# Refining a nanobody against a Micromonosporaceae zinc-finger protein

The surface this nanobody covers is a largely hydrophobic patch, built from phenylalanines and leucines on helices, strands and loops, with arginines along its edge. It belongs to a transcription factor zinc-finger domain-containing protein from Micromonosporaceae.

Target sequence: MNDSEKFACTSCGQDWQTWYRVRGGGRLFLLCPECDAVWLPGDDRTGPPKHHLGALFGPQPKFFNAWALIEECPAPPAD

Starting nanobody (VHH, 120 residues): QVKLQQSGGGLVQPGGSLRLSCAASESFGENNIVGWYRQAPGNQRELVATITYSGRTKYADSVKGRFTISRDNAKNTVYLQMNNLEPGDTAVYYCNLFVALDLFVTVDYWGQGTQVTVSS

This is the structural model for those sequences.
């Protein structure tokens, strides 16, 4: 029984768009864990992603671990 | 304002070891990554090693196997153990605290720099 609607990643098709935030209570956003595609608040989640995890924190060296700065969250309440 | 106080550099012969320390004036949060950078004269500053709050580490290929980053959260201190030092490791070493406050909102804090010189 699903309590929330799932959306597939429109970029890679290999995983779901899952809710994340910056650790410590930042804004919620959607992320595909397979390809790191990102949808911000206000983006059309049925359309192509406009962002990528690697760019959310500015230019960073290759081995910078942006995944360490975010955490998975429950889906927010509908509407 | 977080202050980062560095110590532990100096002059050492090739093959030798040094340990660098970086003490923060405040507790580290979960939303940060601590790194060591180095800059030799005439070169751009380069990332050497990072450590996350949970203790995951990453290293530049040039130092992997020789350098070890570690942290002591009770002391708000991060260390860089440098073994088997080479003349190419000569540089000013900087610790960096990278803090993500929100999407696109970040702050960097830098230590004052520590000279490491490797010469015969």
């Amino acid at each position: 029984m699903n309590d929330s609607e799932k959306f597939a990643c429109t970029s890679c098709g290999q995983d779901w768009q899952t809710w994340y935030r910056v650790r410590g209570g930042g804004r919620l956003f959607l992320l595909c864990p397979e390809c790191d595609a990102v949808w911000l608040p206000g983006d059309d989640r049925t359309g192509p992603p406009k962002h990528h995890l690697g760019a959310l924190f500015g230019p960073q060296p290759k081995f910078f671990n942006a995944w360490a700065l975010i955490e998975e969250c429950p889906a927010p309440p509908a509407d | 304002q977080v202050k980062l106080q560095q110590s532990g550099g100096g002059l050492v012969q090739p093959g030798g070891s040094l340990r660098l320390s970086c003490a923060a004036s405040e507790s580290f949060g979960e939303n940060n990554i601590v790194g060591w950078y180095r800059q030799a004269p005439g070169n751009q500053r380069e990332l050497v090693a990072t450590i996350t709050y949970s203790g995951r580490t990453k290293y530049a290929d040039s130092v992997k196997g020789r350098f070890t980053i570690s942290r002591d959260n009770a002391k708000n201190t991060v260390y860089l153990q440098m073994n088997n030092l080479e003349p190419g490791d000569t540089a000013v070493y900087y610790c960096n605290l990278f803090v993500a406050l929100d999407l696109f909102v970040t702050v960097d804090y830098w230590g004052q720099g520590t000279q490491v010189t490797v010469s015969s």

All structures and binding outcomes here come from computation, not measurement. Residues are numbered sequentially along each chain, without an antibody numbering scheme.

At the start, the binder's CDR3 lies across target F29, L40, L56 and F57. CDR1 reaches target R23 and the stretch from F64 to L69, while CDR2 and the framework gather around target F63. Each round makes replacements in the baseline, the best design so far, and is judged against it.

## CDR3 and CDR2 on the hydrophobic patch

Round 1. If T52A and F98N are introduced into the binder, binding is predicted to weaken sharply. In the baseline, F98 of CDR3 nestles among target F57, Q60, F64 and L69, and T52 of CDR2 rests on target A68. A small polar asparagine probably fills this oily site poorly, but the variant cannot be placed reliably on the target, and neither replacement is tested alone. Both are dropped.

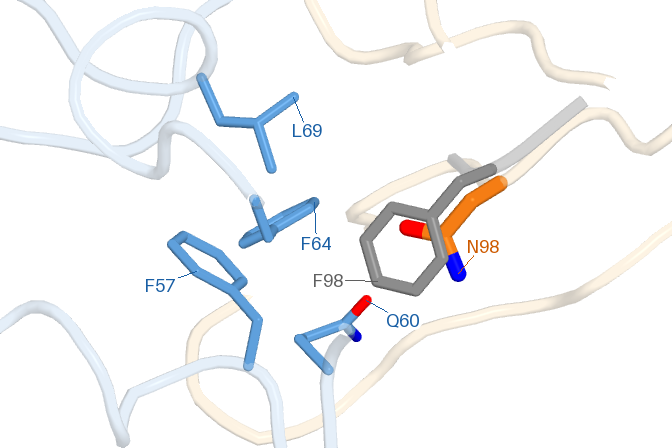
Binder F98N near target F57, Q60, F64 and L69, with the old side chain gray, the new one orange and target residues blue. Here and below, any dashes link polar atoms that lie close in one sampled model; the discussion ignores those that don't recur across predictions.

Round 2. Introduced into the binder, D102T and L103V give a predicted affinity that is severely compromised. In the baseline's CDR3, D102 hydrogen-bonds to the backbone of target R27, and L103 lies against target R27, F29 and L56. Threonine may fail to reproduce that bond, although the modelled complex is too uncertain to tell. The baseline stays.

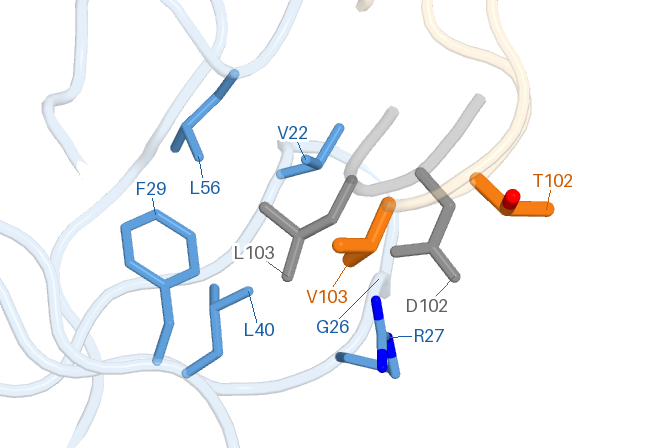
Binder D102T and L103V, overlaid on the baseline pose, near target R27, F29, L40 and L56.

Round 3. Carrying K58N and T106P, the binder forms a computed interaction far weaker than the baseline's. K58 of CDR2 originally leans on target F63, and T106 of CDR3 on target F57. Proline removes a backbone NH and restricts the chain, so it may distort CDR3, but no dependable structure confirms this. Neither replacement is kept.

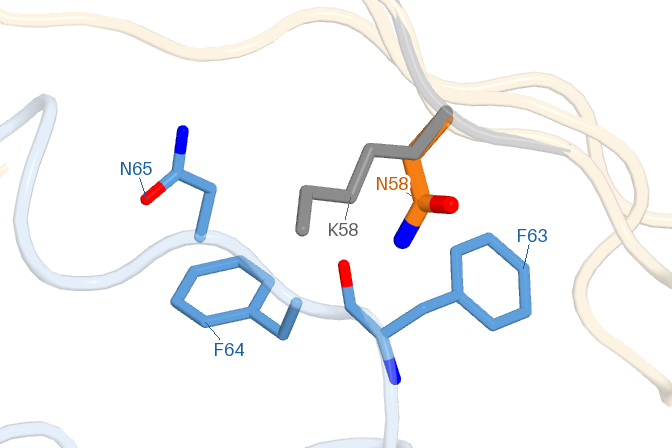
Binder K58N, overlaid on the baseline pose, near target F63, F64 and N65.

Round 4. As far as predicted binding goes, F98N with L103V is highly detrimental. The pair shrinks the side chain facing target F57 and F64 as well as the one facing target F29 and L56. Both replacements have so far appeared only with a partner, so their shares of the loss remain unresolved. The baseline holds.

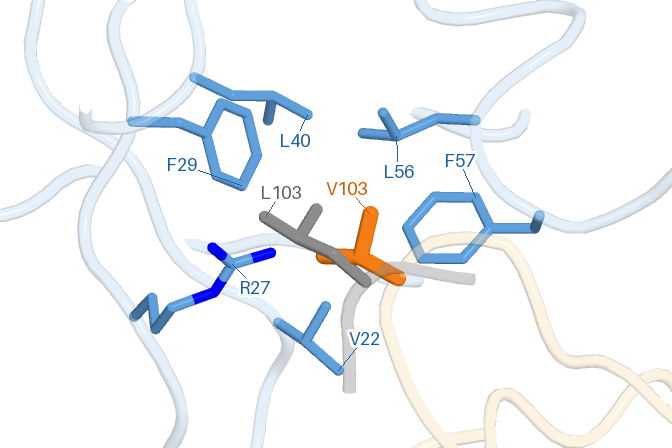
Binder L103V among target V22, R27, F29, L40, L56 and F57.

Round 5. If the binder takes T50I and F98N, binding is expected to fall steeply. T50 of CDR2 only grazes target F63 in the baseline, and the variant's contacts are uncertain. F98N has now fared badly with three different partners, which suggests that an amide is a poor stand-in for the ring. This pair is also discarded.

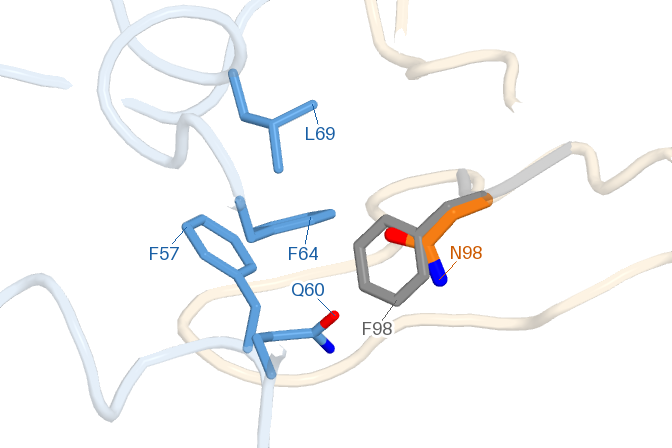
Binder F98N, overlaid on the baseline pose, near target F57, Q60, F64 and L69.

## CDR1 against the target's helical residues

Round 6. Together, I33V and T52S give a predicted affinity that is roughly conserved. I33 of CDR1 contacts target F64, N65, A68 and L69, and valine, one carbon shorter, retains all but A68. Serine at binder position 52 only brushes target N65 and A68. Close contact with A68 therefore seems dispensable, but with no gain the baseline is unchanged.

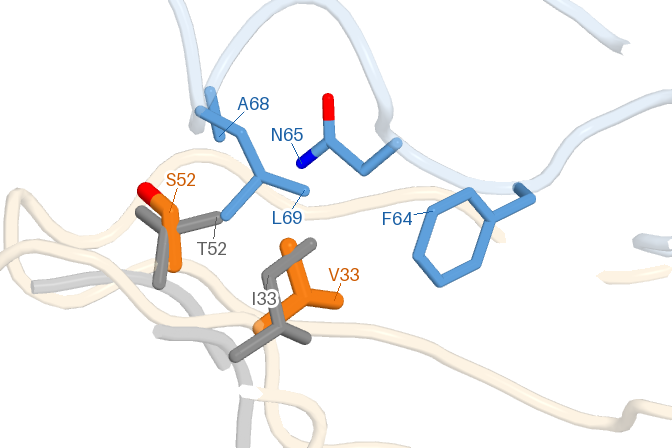
Binder I33V and T52S beside target F64, N65, A68 and L69.

Round 7. With I33F and Y59W, the binder's modelled interaction is much weaker than the baseline's. Phenylalanine may be too bulky for the space beside target F64 and L69. Tryptophan also adds bulk in CDR2, where Y59 makes only glancing contact with target F63. No trustworthy pose separates these possibilities, and both replacements are dropped.

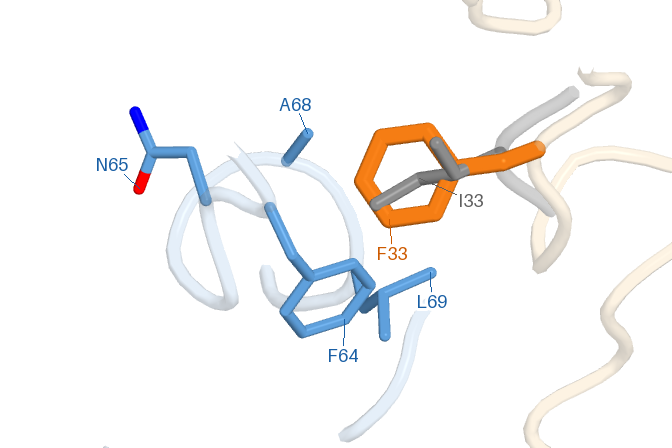
Binder I33F beside target F64, N65, A68 and L69.

Round 8. For predicted binding, I33L with F98L is detrimental. Both original residues touch target F64 and L69, and where the leucines would sit is unclear. Because both replacements remain hydrophobic, the loss suggests that shape matters too: leucine branches farther from the backbone than isoleucine and lacks phenylalanine's flat face. The baseline stays.

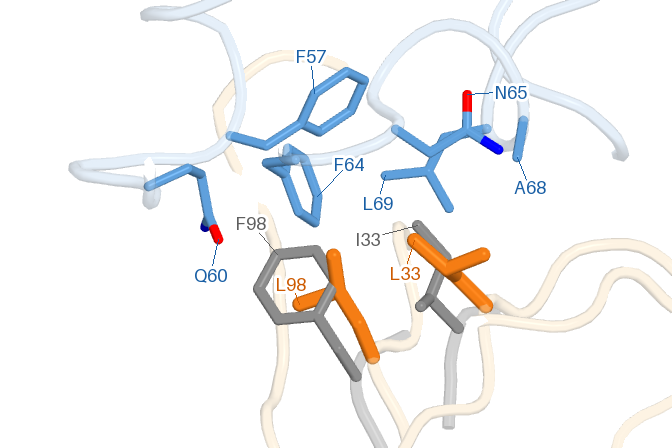
Binder I33L and F98L near target F57, Q60, F64, N65, A68 and L69.

## The CDR3 tip and the central patch

Round 9. If D102W and F104L are introduced, binding is predicted to weaken greatly. Baseline F104 covers target L40 and L56, and its backbone hydrogen-bonds to that of L56. Leucine offers less surface there, while tryptophan puts a large ring where D102 bonds to target R27. Either could explain why no clear binding arrangement emerges, and neither is kept.

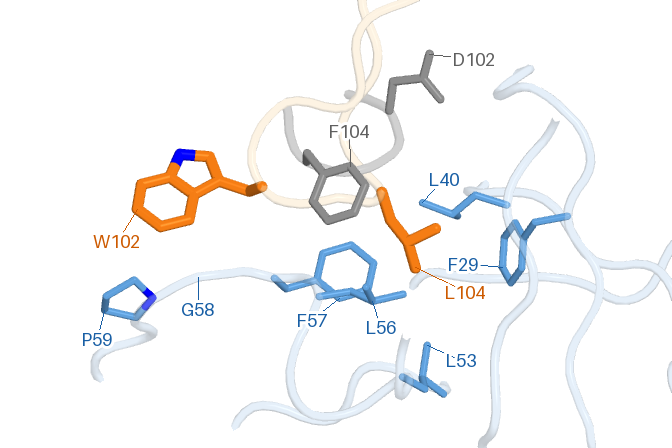
Binder D102W and F104L near target F29, L40, L56 and F57.

Round 10. Placed in the binder, D102N and L103W leave the computed affinity badly compromised. Asparagine keeps aspartate's shape but loses its negative charge near target R27, and tryptophan may crowd the site by target F29 and L56. These are inferences from the baseline's contacts, since the variant's are unresolved. The pair is set aside.

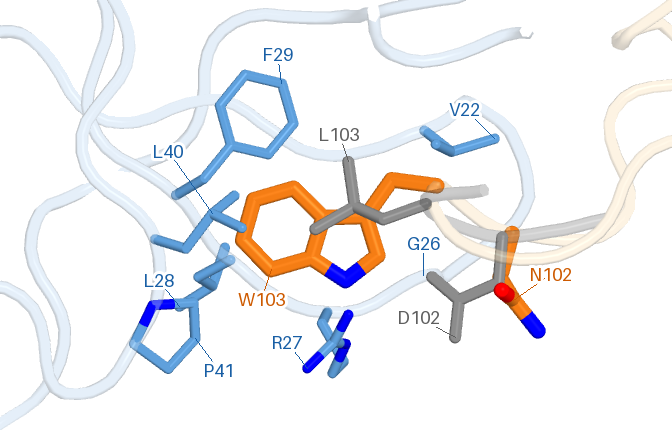
Binder D102N and L103W, overlaid on the baseline pose, near target G26, R27, F29 and L40.

Round 11. Carrying I33V and F98D, the binder is predicted to hold the target far more weakly than the baseline does. I33V is tolerated in round 6, so suspicion falls on F98D. Although the pose is uncertain, burying a carboxylate among target F57, F64 and L69 would strip away its water with no positive charge to compensate. The baseline holds.

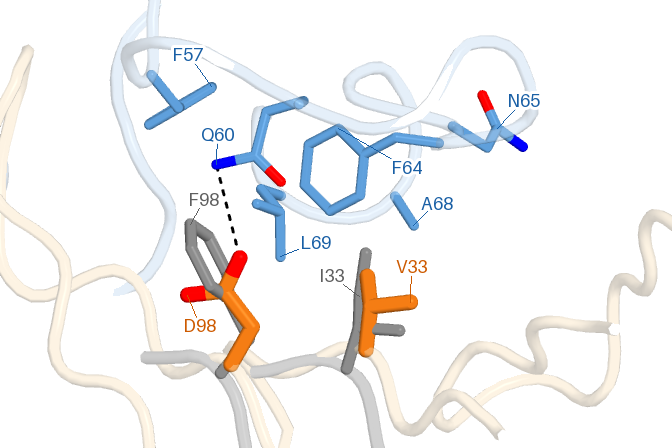
Binder I33V and F98D near target F57, Q60, F64 and L69.

## CDR1 at the charged rim

Round 12. In terms of modelled binding, E30W with K58R is strongly detrimental. E30 of CDR1 rests against target R23 but also lies near the like-charged target E71. Tryptophan removes that charge at the price of much greater bulk, while arginine broadens the side chain beside target F63. The variant has no reliable pose to explain the loss, and it is dropped.

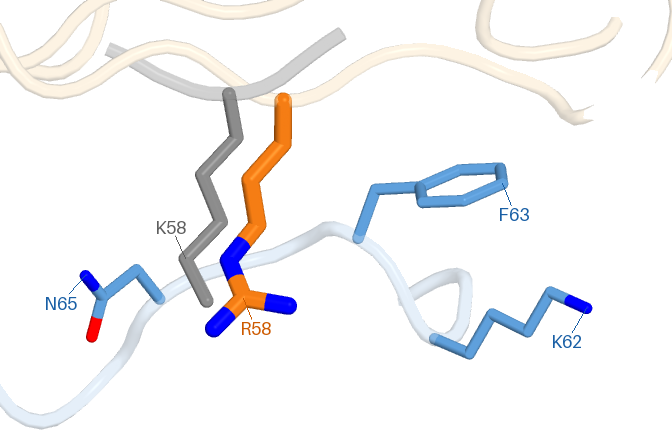
Binder K58R beside target K62, F63 and N65.

Round 13. If E30V and F98L enter the binder, binding is expected to weaken. Valine removes the charge by target R23 and E71, and leucine replaces the ring facing target F57 and F64, with uncertain new contacts. Both F98L variants lose less than those with asparagine or aspartate there, hinting that hydrophobicity preserves part of the ring's role. The baseline stays.

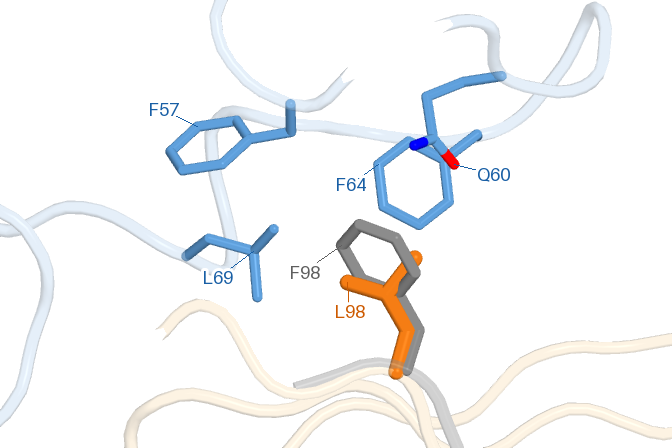
Binder F98L near target F57, Q60, F64 and L69.

Round 14. Introduced together, E30M and D102L give a greatly reduced predicted affinity. Both exchange an acid near a target arginine for a hydrophobic side chain, and leucine cannot make aspartate's side-chain hydrogen bond to the R27 backbone. The pose is again unsettled, but four different replacements of D102 have now accompanied large losses, suggesting that it matters. Neither change is kept.

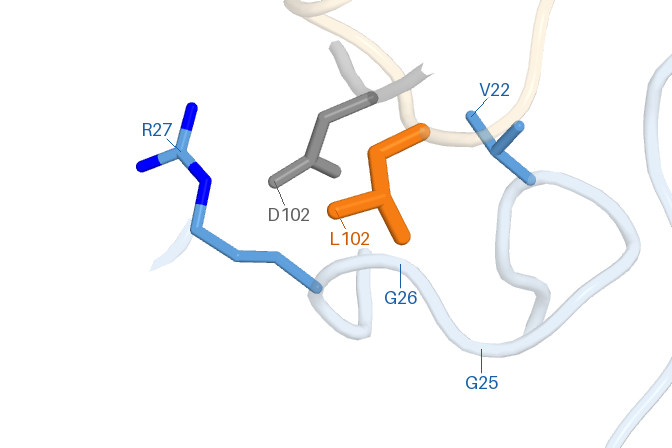
Binder D102L, overlaid on the baseline pose, near target V22, G25, G26 and R27.

Round 15. Bearing E30H and L103K, the binder forms a much weaker computed interaction than the baseline. Lysine would bring a positive charge to the hydrophobic contact with target F29 and L56, close to the positive R27. Histidine near target R23 may also contribute, and no dependable structure distinguishes the two. The pair is discarded.

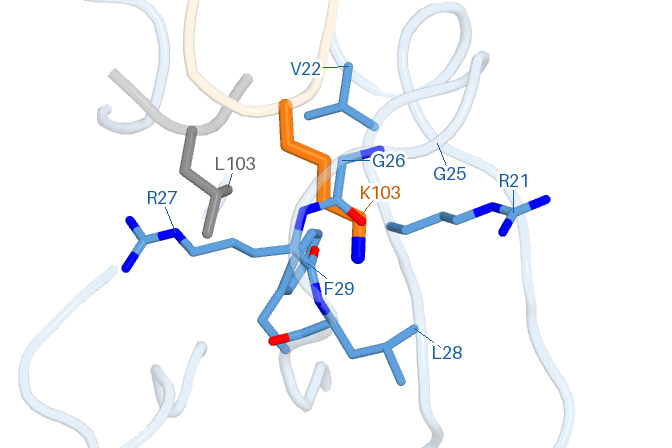
Binder L103K, overlaid on the baseline pose, near target V22, G26, R27 and F29.

## CDR3 along the target's loops, and CDR2 beside F63

Round 16. As far as predicted binding goes, E30Q with T106Y is beneficial. Tyrosine keeps threonine's contact with target F57 and adds a hydrogen bond to the backbone of target G58. Glutamine gives up steady contact with target R23 but removes the like charge near target E71. The added bond, the relieved repulsion or both could account for the gain, and the pair enters the baseline.

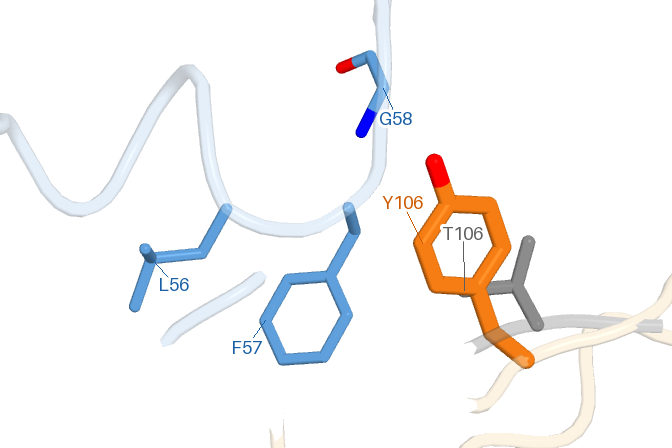
Binder T106Y beside target L56, F57 and G58.

Round 17. If G55S and L103V are added, binding is predicted to improve. Position 55 of CDR2 makes no lasting target contact as either glycine or serine. In this baseline L103 touches target R27, F29, L40, P41 and L56, whereas valine keeps only F29 and L40.

Other contacts shift as well. Binder Q30 now meets target R23, and binder F104 reaches target H51. Binder D102 settles against target G26, losing its bond to that backbone and its contact with G25, while binder I33 leaves target N65.

The smaller valine may let CDR3 reseat, though the contacts do not clearly explain the gain. The losses with L103V in rounds 2 and 4 may therefore reflect its partners or the earlier baseline. Both replacements are carried forward.

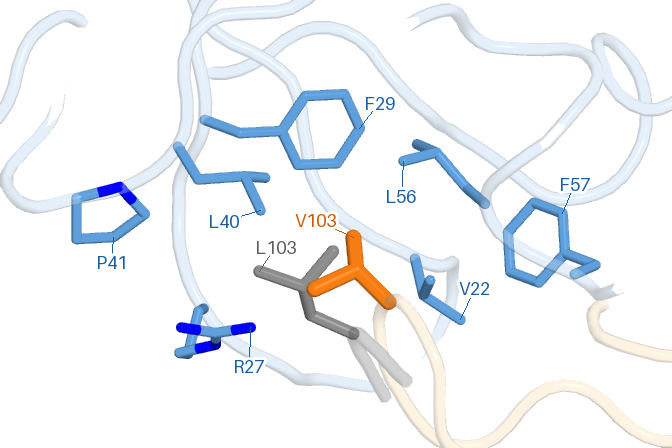
Binder L103V among target R27, F29, L40, P41 and L56.

Round 18. Introduced into the binder, A100S and Y106S give a modelled affinity that is heavily compromised. A100 of CDR3 touches target F57 and L69, and serine retains only F57. Binder Y106 lies against target F57 and G58, whereas serine merely skims F57. Both changes plausibly thin the cover over the hydrophobic patch, and neither is kept.

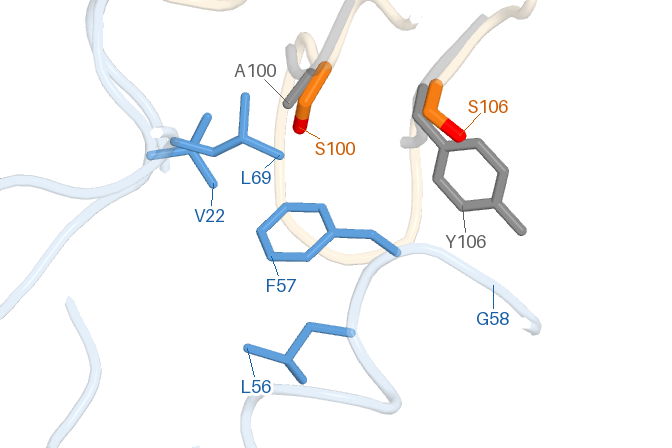
Binder A100S and Y106S near target F57, G58 and L69.

Round 19. Carrying K58G and F104Y, the binder forms a predicted interaction stronger than the baseline's. Tyrosine preserves the contacts with target L40, H51 and L56 and the backbone bond to L56, and it adds a hydrogen bond to H51. A ring with a polar tip seems well suited to a site that combines leucines with a histidine.

In CDR2, glycine largely gives up lysine's contacts with target F63 and N65. Meanwhile binder T50 comes against target F63 and F64 and hydrogen-bonds to the F63 backbone, perhaps because removing the lysine allows a closer approach. Either replacement could drive the gain, and both are kept.

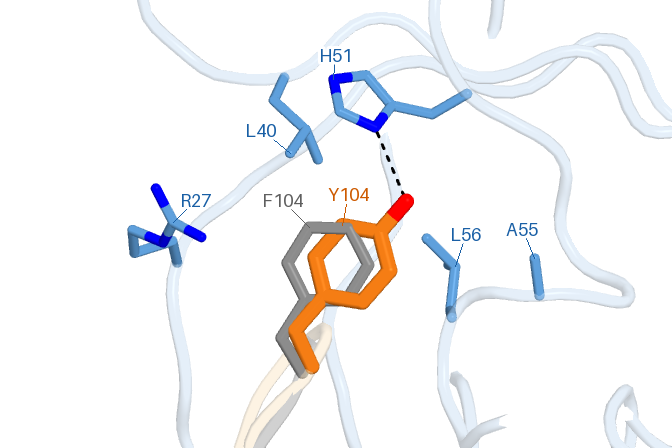
Binder F104Y near target R27, L40, H51, A55 and L56.

## The whole interface

The best design overall is that of round 19. It carries E30Q, G55S, K58G, L103V, F104Y and T106Y, and is predicted to bind far better than the starting nanobody, with a confidently modelled interface.

Final sequence: QVKLQQSGGGLVQPGGSLRLSCAASESFGQNNIVGWYRQAPGNQRELVATITYSSRTGYADSVKGRFTISRDNAKNTVYLQMNNLEPGDTAVYYCNLFVALDVYVYVDYWGQGTQVTVSS

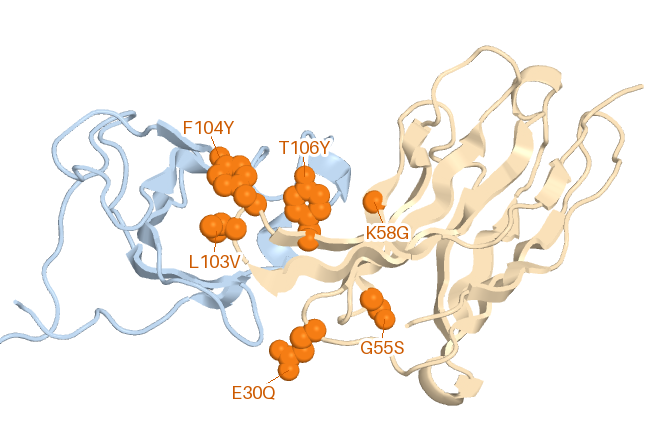
The final complex, with the target pale blue, the binder pale orange and side chains that differ from the start as orange spheres.

The predictions favor a closely fitted hydrophobic centre over target F57, F64 and L69. In the binder, that means phenylalanine at 98, a small nonpolar alanine at 100, and isoleucine or valine at 33. Framework L47 and A60 cover target F63 together with T50 of CDR2, which sits closer in the design with glycine at binder position 58.

Around this centre, they favor binder side chains that combine contact with hydrogen bonding. Tyrosines at 104 and 106 bond to target H51 and the target G58 backbone, respectively. Aspartate at 102 bonds to the backbone of target R27 and, in the final design, also forms a salt bridge with it. A modest aliphatic residue suits binder position 103, and neutral glutamine fits at 30 beside target R23, to which binder Y53 also hydrogen-bonds.

Because every replacement is tested with a partner, these preferences are inferences. Within that limit, the predictions argue against polar or charged residues at 98, replacing the aspartate at 102, leucine or phenylalanine at 33, tryptophan or lysine at 103, and serine or proline at 106.